Biochemist: A loop phenylalanine stands out at this site on the acyl-CoA thioesterase YbgC from Alphaproteobacteria. Here is the target: MYFKKQHRLKVRVYYEDTDSGGIVYHSKYLNFAERSRTEFLRKNNLEQKKIKDKYGIVFVVKSLQIDYINFACLDDLLVIKTIVQDLNKAKVIFKQLIYKNKNIIAKILATVCCINNNGKICRMNDKIYYTLKMTGKETL

And here is the starting 83-residue minibinder: SSRRRAELQRLIERLLQRYWRRMRALGRRAGISSLPAYLFLRRMRRDLVRAKRRGASEAELRRVARRGMRDFIRYVRRALARQ

Modelled complex:
């Protein structure tokens, strides 16, 4: 049996994503990456509203690192690939690669932790942790 | 003519790819992040497109791109001096 442990999100670059010269704003890649992490979590039954309602846990971005390998322009179709690179009960590190066709555009590392209803950093519950662990062994 | 404008647009894209590679190589050698190179490239494209709309020649477009590269080199030198 073959398990697919990465997520792909397709994004079309629109005018709103670019400056007057037609190149994607540097910050928009981070927005595309956030959407991809959200859909990754959704597909793994970790819909964020449900997690908050059921466990009182909110995922928050602690830090982001991005490397701009190339640039994207208006009308480009981008593919954002997302995997879990590292995981413990306190945090998850997502590795995300943005492609135009076979060419890499950007690399992102997103460190995500949990906060509880008191706004305090907390550990993941076991269900969240093991769900992410089951997805966490594929390289990009 | 529309043929001439298309030729100049293709030149702009070639200049951007060439200078992107050079900016990335220089920034990497200098140990700085890729963000400044990205921002300077966006500025270069904007300046080239604007110049083309004003009727710039191929030679003028090449001069605009070279100026943008010189500005990036100056930025890198200043960044290294602050270390």
């Amino acid at each position: 049996m073959y398990f697919k442990k990465q997520h792909r999100l397709k994004v079309r670059v629109y005018y709103e994503d670019t400056d007057s010269g037609g190149i994607v704003y540097h910050s928009k890649y981070l927005n595309f990456a956030e959407r991809s992490r959200t859909e990754f979590l959704r597909k793994n039954n970790l819909e964020q509203k449900k997690i908050k309602d059921k466990y009182g846990i909110v995922f928050v971005v602690k830090s982001l690192q991005i490397d701009y390998i190339n640039f994207a322009c208006l009308d480009d179709l981008l593919v954002i690939k997302t995997i879990v690179q590292d995981l413990n009960k306190a945090k998850v590190i997502f590795k995300q690669l943005i492609y135009k066709n076979k060419n890499i555009i950007a690399k992102i590392l997103a460190t995500v932790c949990c906060i509880n209803n008191n706004g305090k950093i907390c550990r993941m519950n076991d269900k969240i942790y093991y769900t992410l662990k089951m997805t966490g062994k594929e390289t990009l | 003519s529309s043929r001439r404008r298309a030729e100049l647009q293709r030149l702009i894209e070639r200049l951007l790819q060439r200078y992107w590679r050079r900016m990335r190589a220089l920034g990497r050698r200098a140990g700085i992040s890729s963000l400044p190179a990205y921002l300077f490239l966006r500025r270069m494209r904007r300046d080239l497109v604007r110049a083309k709309r004003r009727g710039a020649s191929e030679a003028e477009l090449r001069r605009v791109a070279r100026r943008g590269m010189r500005d990036f080199i100056r930025y890198v030198r200043r960044a290294l001096a602050r270390q």

How do they meet?

Structural biologist: That phenylalanine is the target's F71. Two binder helices lie against it, the nearby strand carrying D67 and Y68, and the stretch from D19 to Y29. The structures are computed, and each effect comes from comparing predicted interfaces, with nothing measured.

Biochemist: Does predicted binding rise after R24->E in the binder's first helix?

Structural biologist: No, it falls. Arginine forms a salt bridge with target D67 and hydrogen bonds to the backbone of Y68 and I69. Glutamate can supply neither that charge nor those donors, and only grazes Y68.

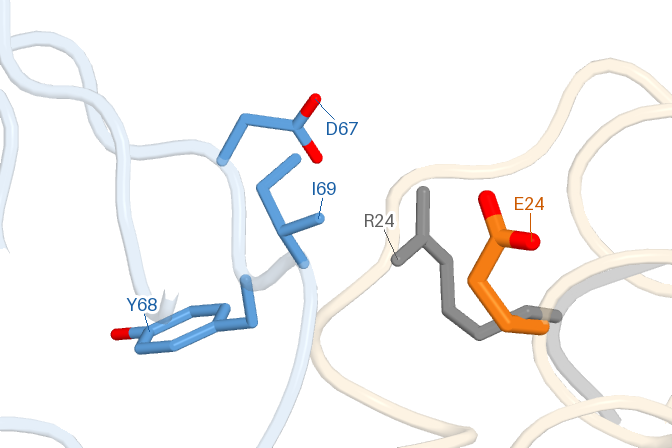
R24->E beside target D67, Y68 and I69, with the old side chain gray, the new one orange and target residues blue. Only one of the repeated predictions is pictured each time, with dashes for its possible hydrogen bonds; the text counts only contacts that most of the models share.

Biochemist: Does R24->W + S34->I, one mutation in each helix, weaken or strengthen the modelled grip?

Structural biologist: It weakens it. Tryptophan bonds to the target's Y68 backbone and rests on I69, but loses the salt bridge. Isoleucine lacks serine's hydrogen bonds to D67 and Y68. Binder Y38 also loses its bonds to V24 and Y29, though it and Q17 gain bonds to target N70. The two mutations' effects can't be separated.

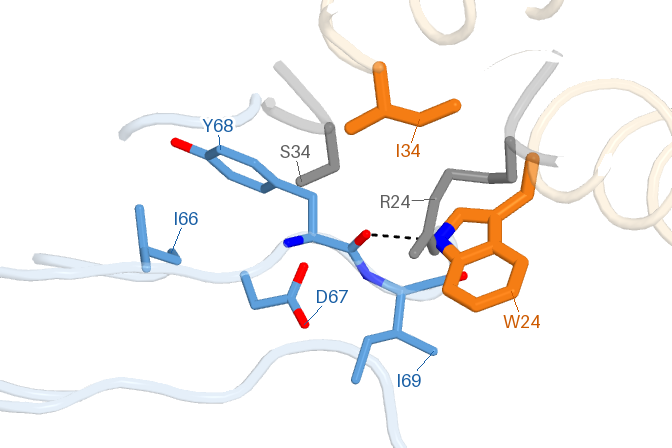
R24->W + S34->I near target D67, Y68 and I69.

Biochemist: Is Y38->L, in the second helix, a predicted gain in affinity?

Structural biologist: No, predicted affinity drops sharply. The tyrosine sits among target I23, H26, Y29, Y68 and F71, hydrogen bonding to Y29 and the V24 backbone. With leucine there is no reliable placement of the binder, which suggests that hydrophobicity alone is insufficient here.

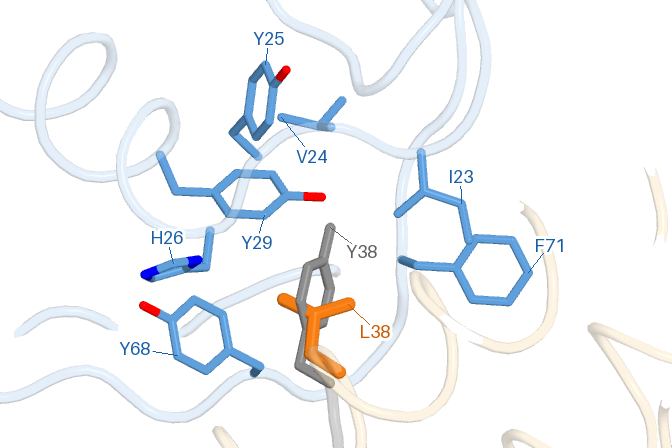
Y38->L among target I23, H26, Y29, Y68 and F71.

Biochemist: Does S34->E hurt predicted binding?

Structural biologist: Yes, it does. Glutamate keeps the bond to the target's Y68 backbone, but puts a negative charge beside D67, where serine offered a hydrogen bond. Binder R24 loses its salt bridge too, so repulsion probably disturbs this whole corner.

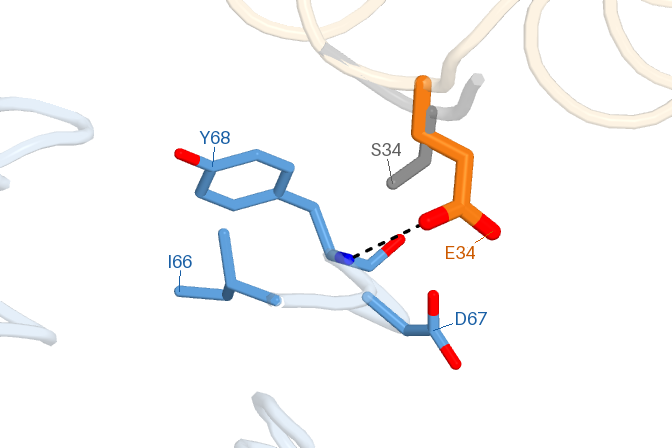
S34->E beside target D67 and Y68.

Biochemist: Does Y38->N retain less predicted affinity than the running best?

Structural biologist: Yes, far less, and no dependable pose emerges. Asparagine can hydrogen bond, but presumably is too short to reach tyrosine's partners or fill the space between the target's rings.

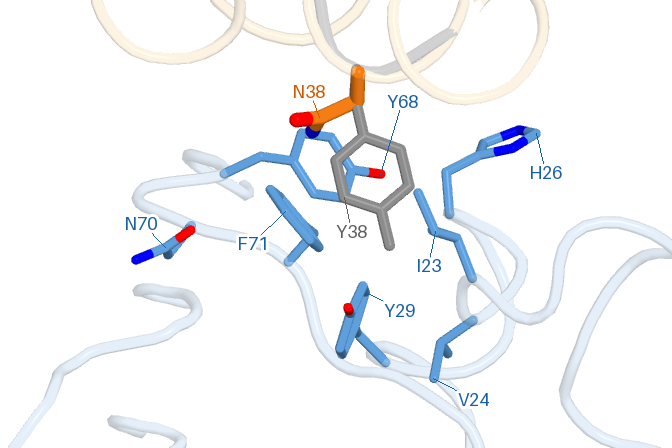
Y38->N laid onto the earlier pose, near target V24, H26, Y29 and Y68.

Biochemist: Does computed binding rise after Q17->N in the first helix?

Structural biologist: No, it stays about flat. Glutamine lies against target F71, while the shorter asparagine hardly reaches it, so that contact seems to contribute little. The starting design remains the running best.

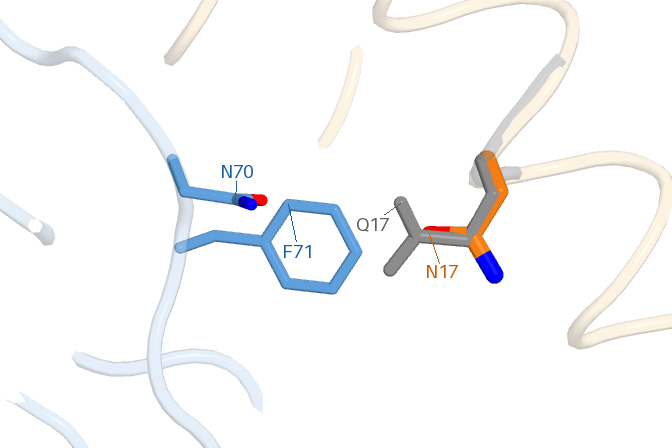
Q17->N beside target N70 and F71.

Biochemist: Does Q17->L + L41->H weaken or strengthen the predicted grip?

Structural biologist: It weakens it. L17 makes no lasting target contact, while H41, in the second helix, still meets F71. A more polar histidine may suit that ring less than leucine does, but neither mutation is isolated.

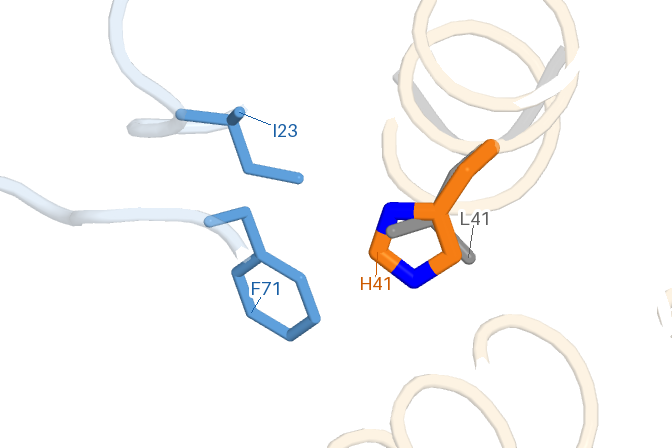
L41->H beside target I23 and F71.

Biochemist: Is R24->D expected to gain affinity?

Structural biologist: No, predicted affinity is about unchanged. Aspartate gives up arginine's bonds, as glutamate did, but now binder R28 takes over the salt bridge to target D67 and a bond to the Y68 backbone. That replacement may explain why the two acids fare differently.

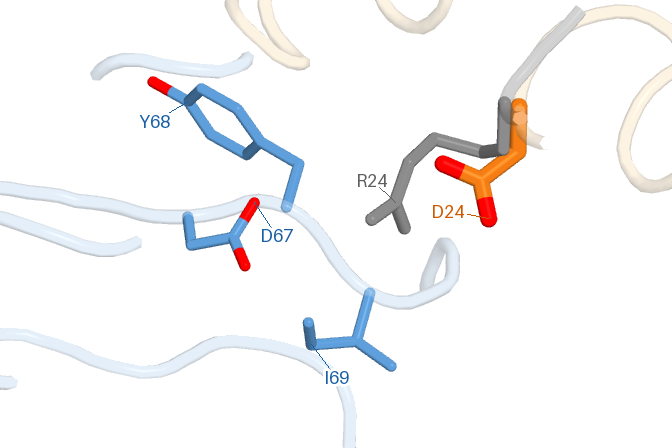
R24->D near target D67, Y68 and I69.

Biochemist: Does S34->L hurt modelled binding?

Structural biologist: Yes, badly, leaving no trustworthy pose. Leucine is bulkier and has no hydroxyl for the target's D67 and Y68. Taken with the glutamate and isoleucine steps, this suggests a position suited to a small polar side chain.

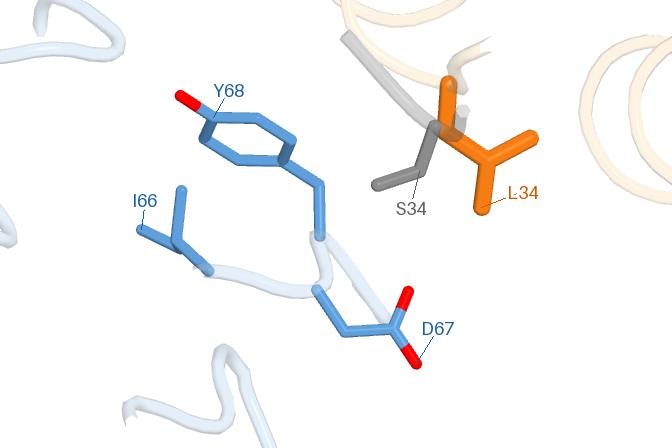
S34->L beside target I66, D67 and Y68.

Biochemist: Does L35->Y + R45->L, both in the second helix, retain less predicted affinity than the running best?

Structural biologist: No, about the same. Y35 keeps leucine's packing on target H26 and Y68 and adds a hydrogen bond to H26. L45 still lies on G21 and I23 but loses arginine's bond to the G21 backbone. Binder L16 also picks up F71. The changes may offset each other or each matter little.

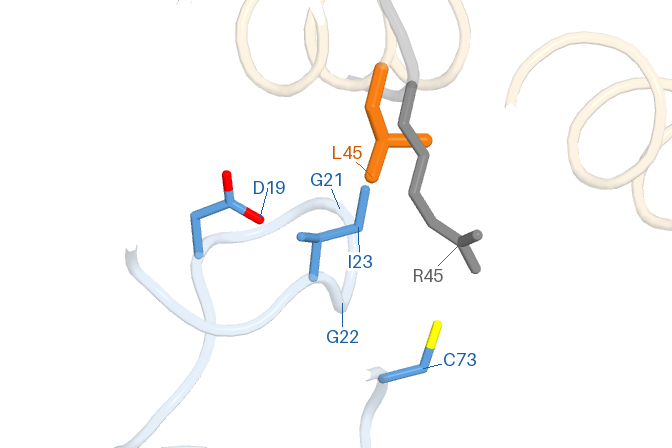
R45->L near target G21, G22 and I23.

Biochemist: Does predicted binding rise after R45->I alone?

Structural biologist: No, it stays about level. Isoleucine also keeps the packing on target G21 and I23 without the backbone bond, so arginine appears dispensable here.

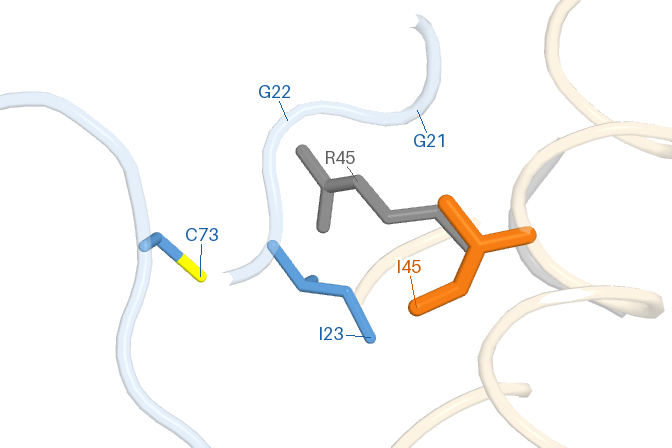
R45->I near target G21, G22 and I23.

Biochemist: Does E13->M, in the first helix, weaken or strengthen the computed grip?

Structural biologist: It strengthens it. Glutamate has no stable target contact, whereas methionine reaches F71, and its flexible, nonpolar chain plausibly suits the ring. Binder R45 also shifts its backbone bonding from target G21 to D19 and S20. With M13, this becomes the running best.

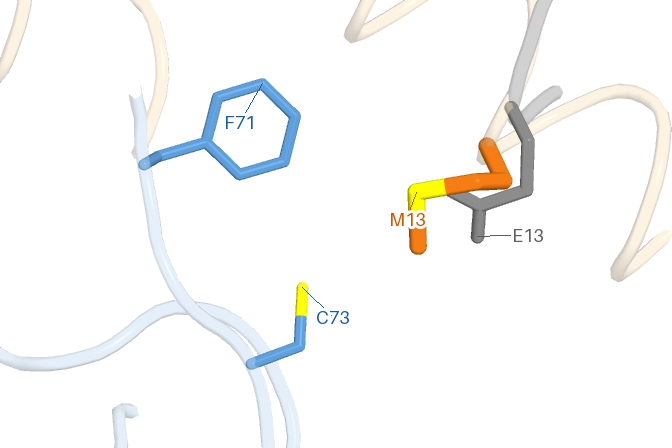
E13->M beside target F71 and C73.

Biochemist: Is L16->F, a helical turn along, a predicted gain in affinity?

Structural biologist: No, it brings a large predicted loss. Leucine only brushes target I23 and F71, and phenylalanine packs against both. But binder M13 loses F71, L41 loses I23, and R45 loses its D19 bond. The ring probably crowds out its neighbours.

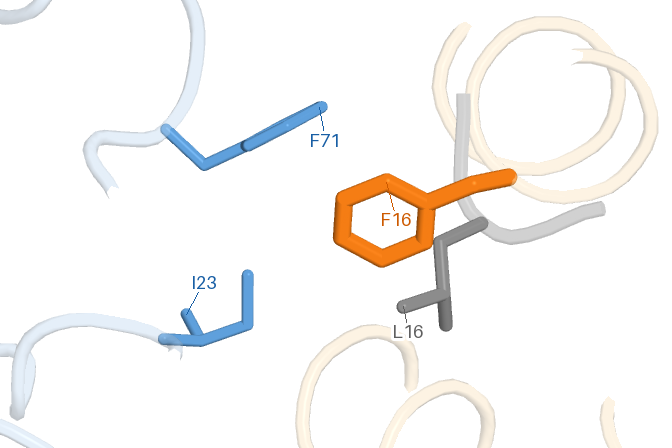
L16->F beside target I23 and F71.

Biochemist: Does W20->K + Y38->I hurt predicted binding?

Structural biologist: Yes, severely. W20, in the first helix, normally covers target Y68 through F71 and bonds to the I69 backbone. Neither new residue holds a target contact, and the binder sits differently. Other Y38 replacements are very costly alone, so W20's share is unknown.

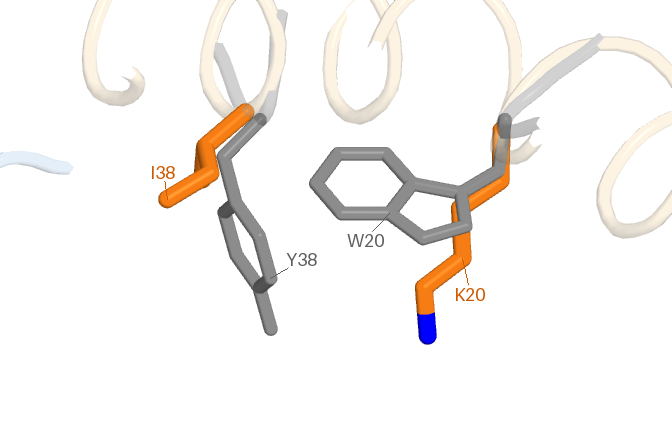
W20->K + Y38->I with the old binder laid onto the new pose and no target residue close enough to draw.

Biochemist: Does Y38->D retain less predicted affinity than the running best?

Structural biologist: Yes, much less, with no credible pose. Aspartate removes the ring and would put a charge in a largely aromatic pocket of the target. Like the other replacements, it lacks tyrosine's size and reach.

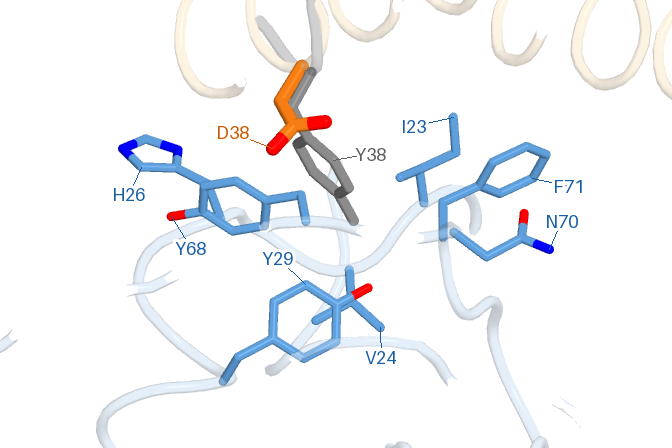
Y38->D laid onto the earlier pose, near target H26, Y29, Y68 and F71.

Biochemist: Does modelled binding rise after R45->S?

Structural biologist: Yes, it rises. Serine trades arginine's bonds to the target's D19 and S20 backbone for one to G21, and packs on G21 and I23. Binder V49 now reaches G21 too. A small polar residue may let the helix settle against this loop in a way leucine and isoleucine don't, though those were tried without M13. S45 joins the running best.

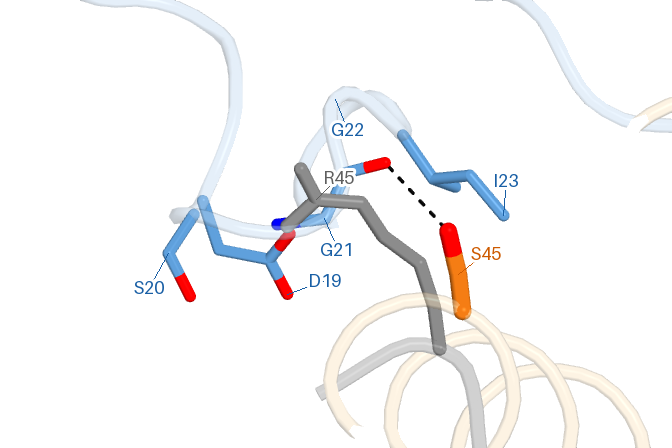
R45->S beside the target loop from D19 to I23.

Biochemist: Does S2->P + R42->L weaken or strengthen the predicted grip?

Structural biologist: It strengthens it, and both carry forward. Position 2, at the start of the first helix, makes no steady target contact either way. L42, in the second, gives up a salt bridge to target D19 and a bond to H26, and packs on D19, I23 and Y25. Binder S45 switches its bond to D19, V49 meets S20, and L16 gains I23 as Y38 and L41 lose it. A snugger fit to the loop may outweigh the lost charge pair, but proline's part can't be separated.

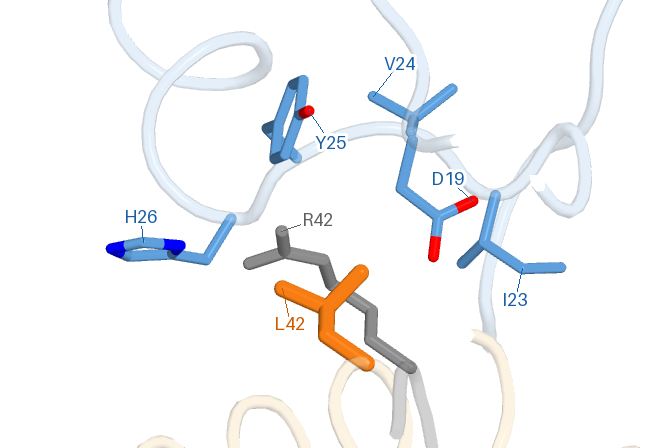
R42->L among target D19, I23, Y25 and H26.

Biochemist: Which design is best overall?

Structural biologist: The one carrying S2->P + E13->M + R42->L + R45->S. It is predicted to bind far better than the start, with a confidently modelled interface. Its sequence is: SPRRRAELQRLIMRLLQRYWRRMRALGRRAGISSLPAYLFLLRMSRDLVRAKRRGASEAELRRVARRGMRDFIRYVRRALARQ

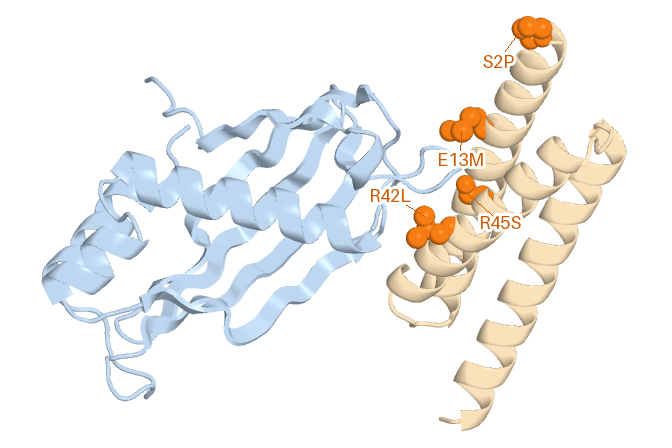
The whole final complex, with the target pale blue, the binder pale orange and side chains that differ from the start as orange spheres.

Biochemist: So what does this target want from a binder?

Structural biologist: The predictions favor tyrosine at binder position 38, filling the aromatic pocket and bonding to target Y29 and the V24 backbone. At the target's D67 and Y68, they favor a small hydrogen-bonding residue at 34 and an arginine within reach, normally at 24.

Around target F71 they favor nonpolar packing from M13, alongside W20 and L41, although those two were never changed alone. Binder L35 and L39 cover target H26. Against the D19 to I23 loop, they favor serine at 45 and probably leucine at 42.

They disfavor smaller residues at 38, bulk or negative charge at 34, an aromatic ring at 16, and losing the D67 salt bridge without a replacement. A new contact seems to help most when the neighbouring side chains still have room.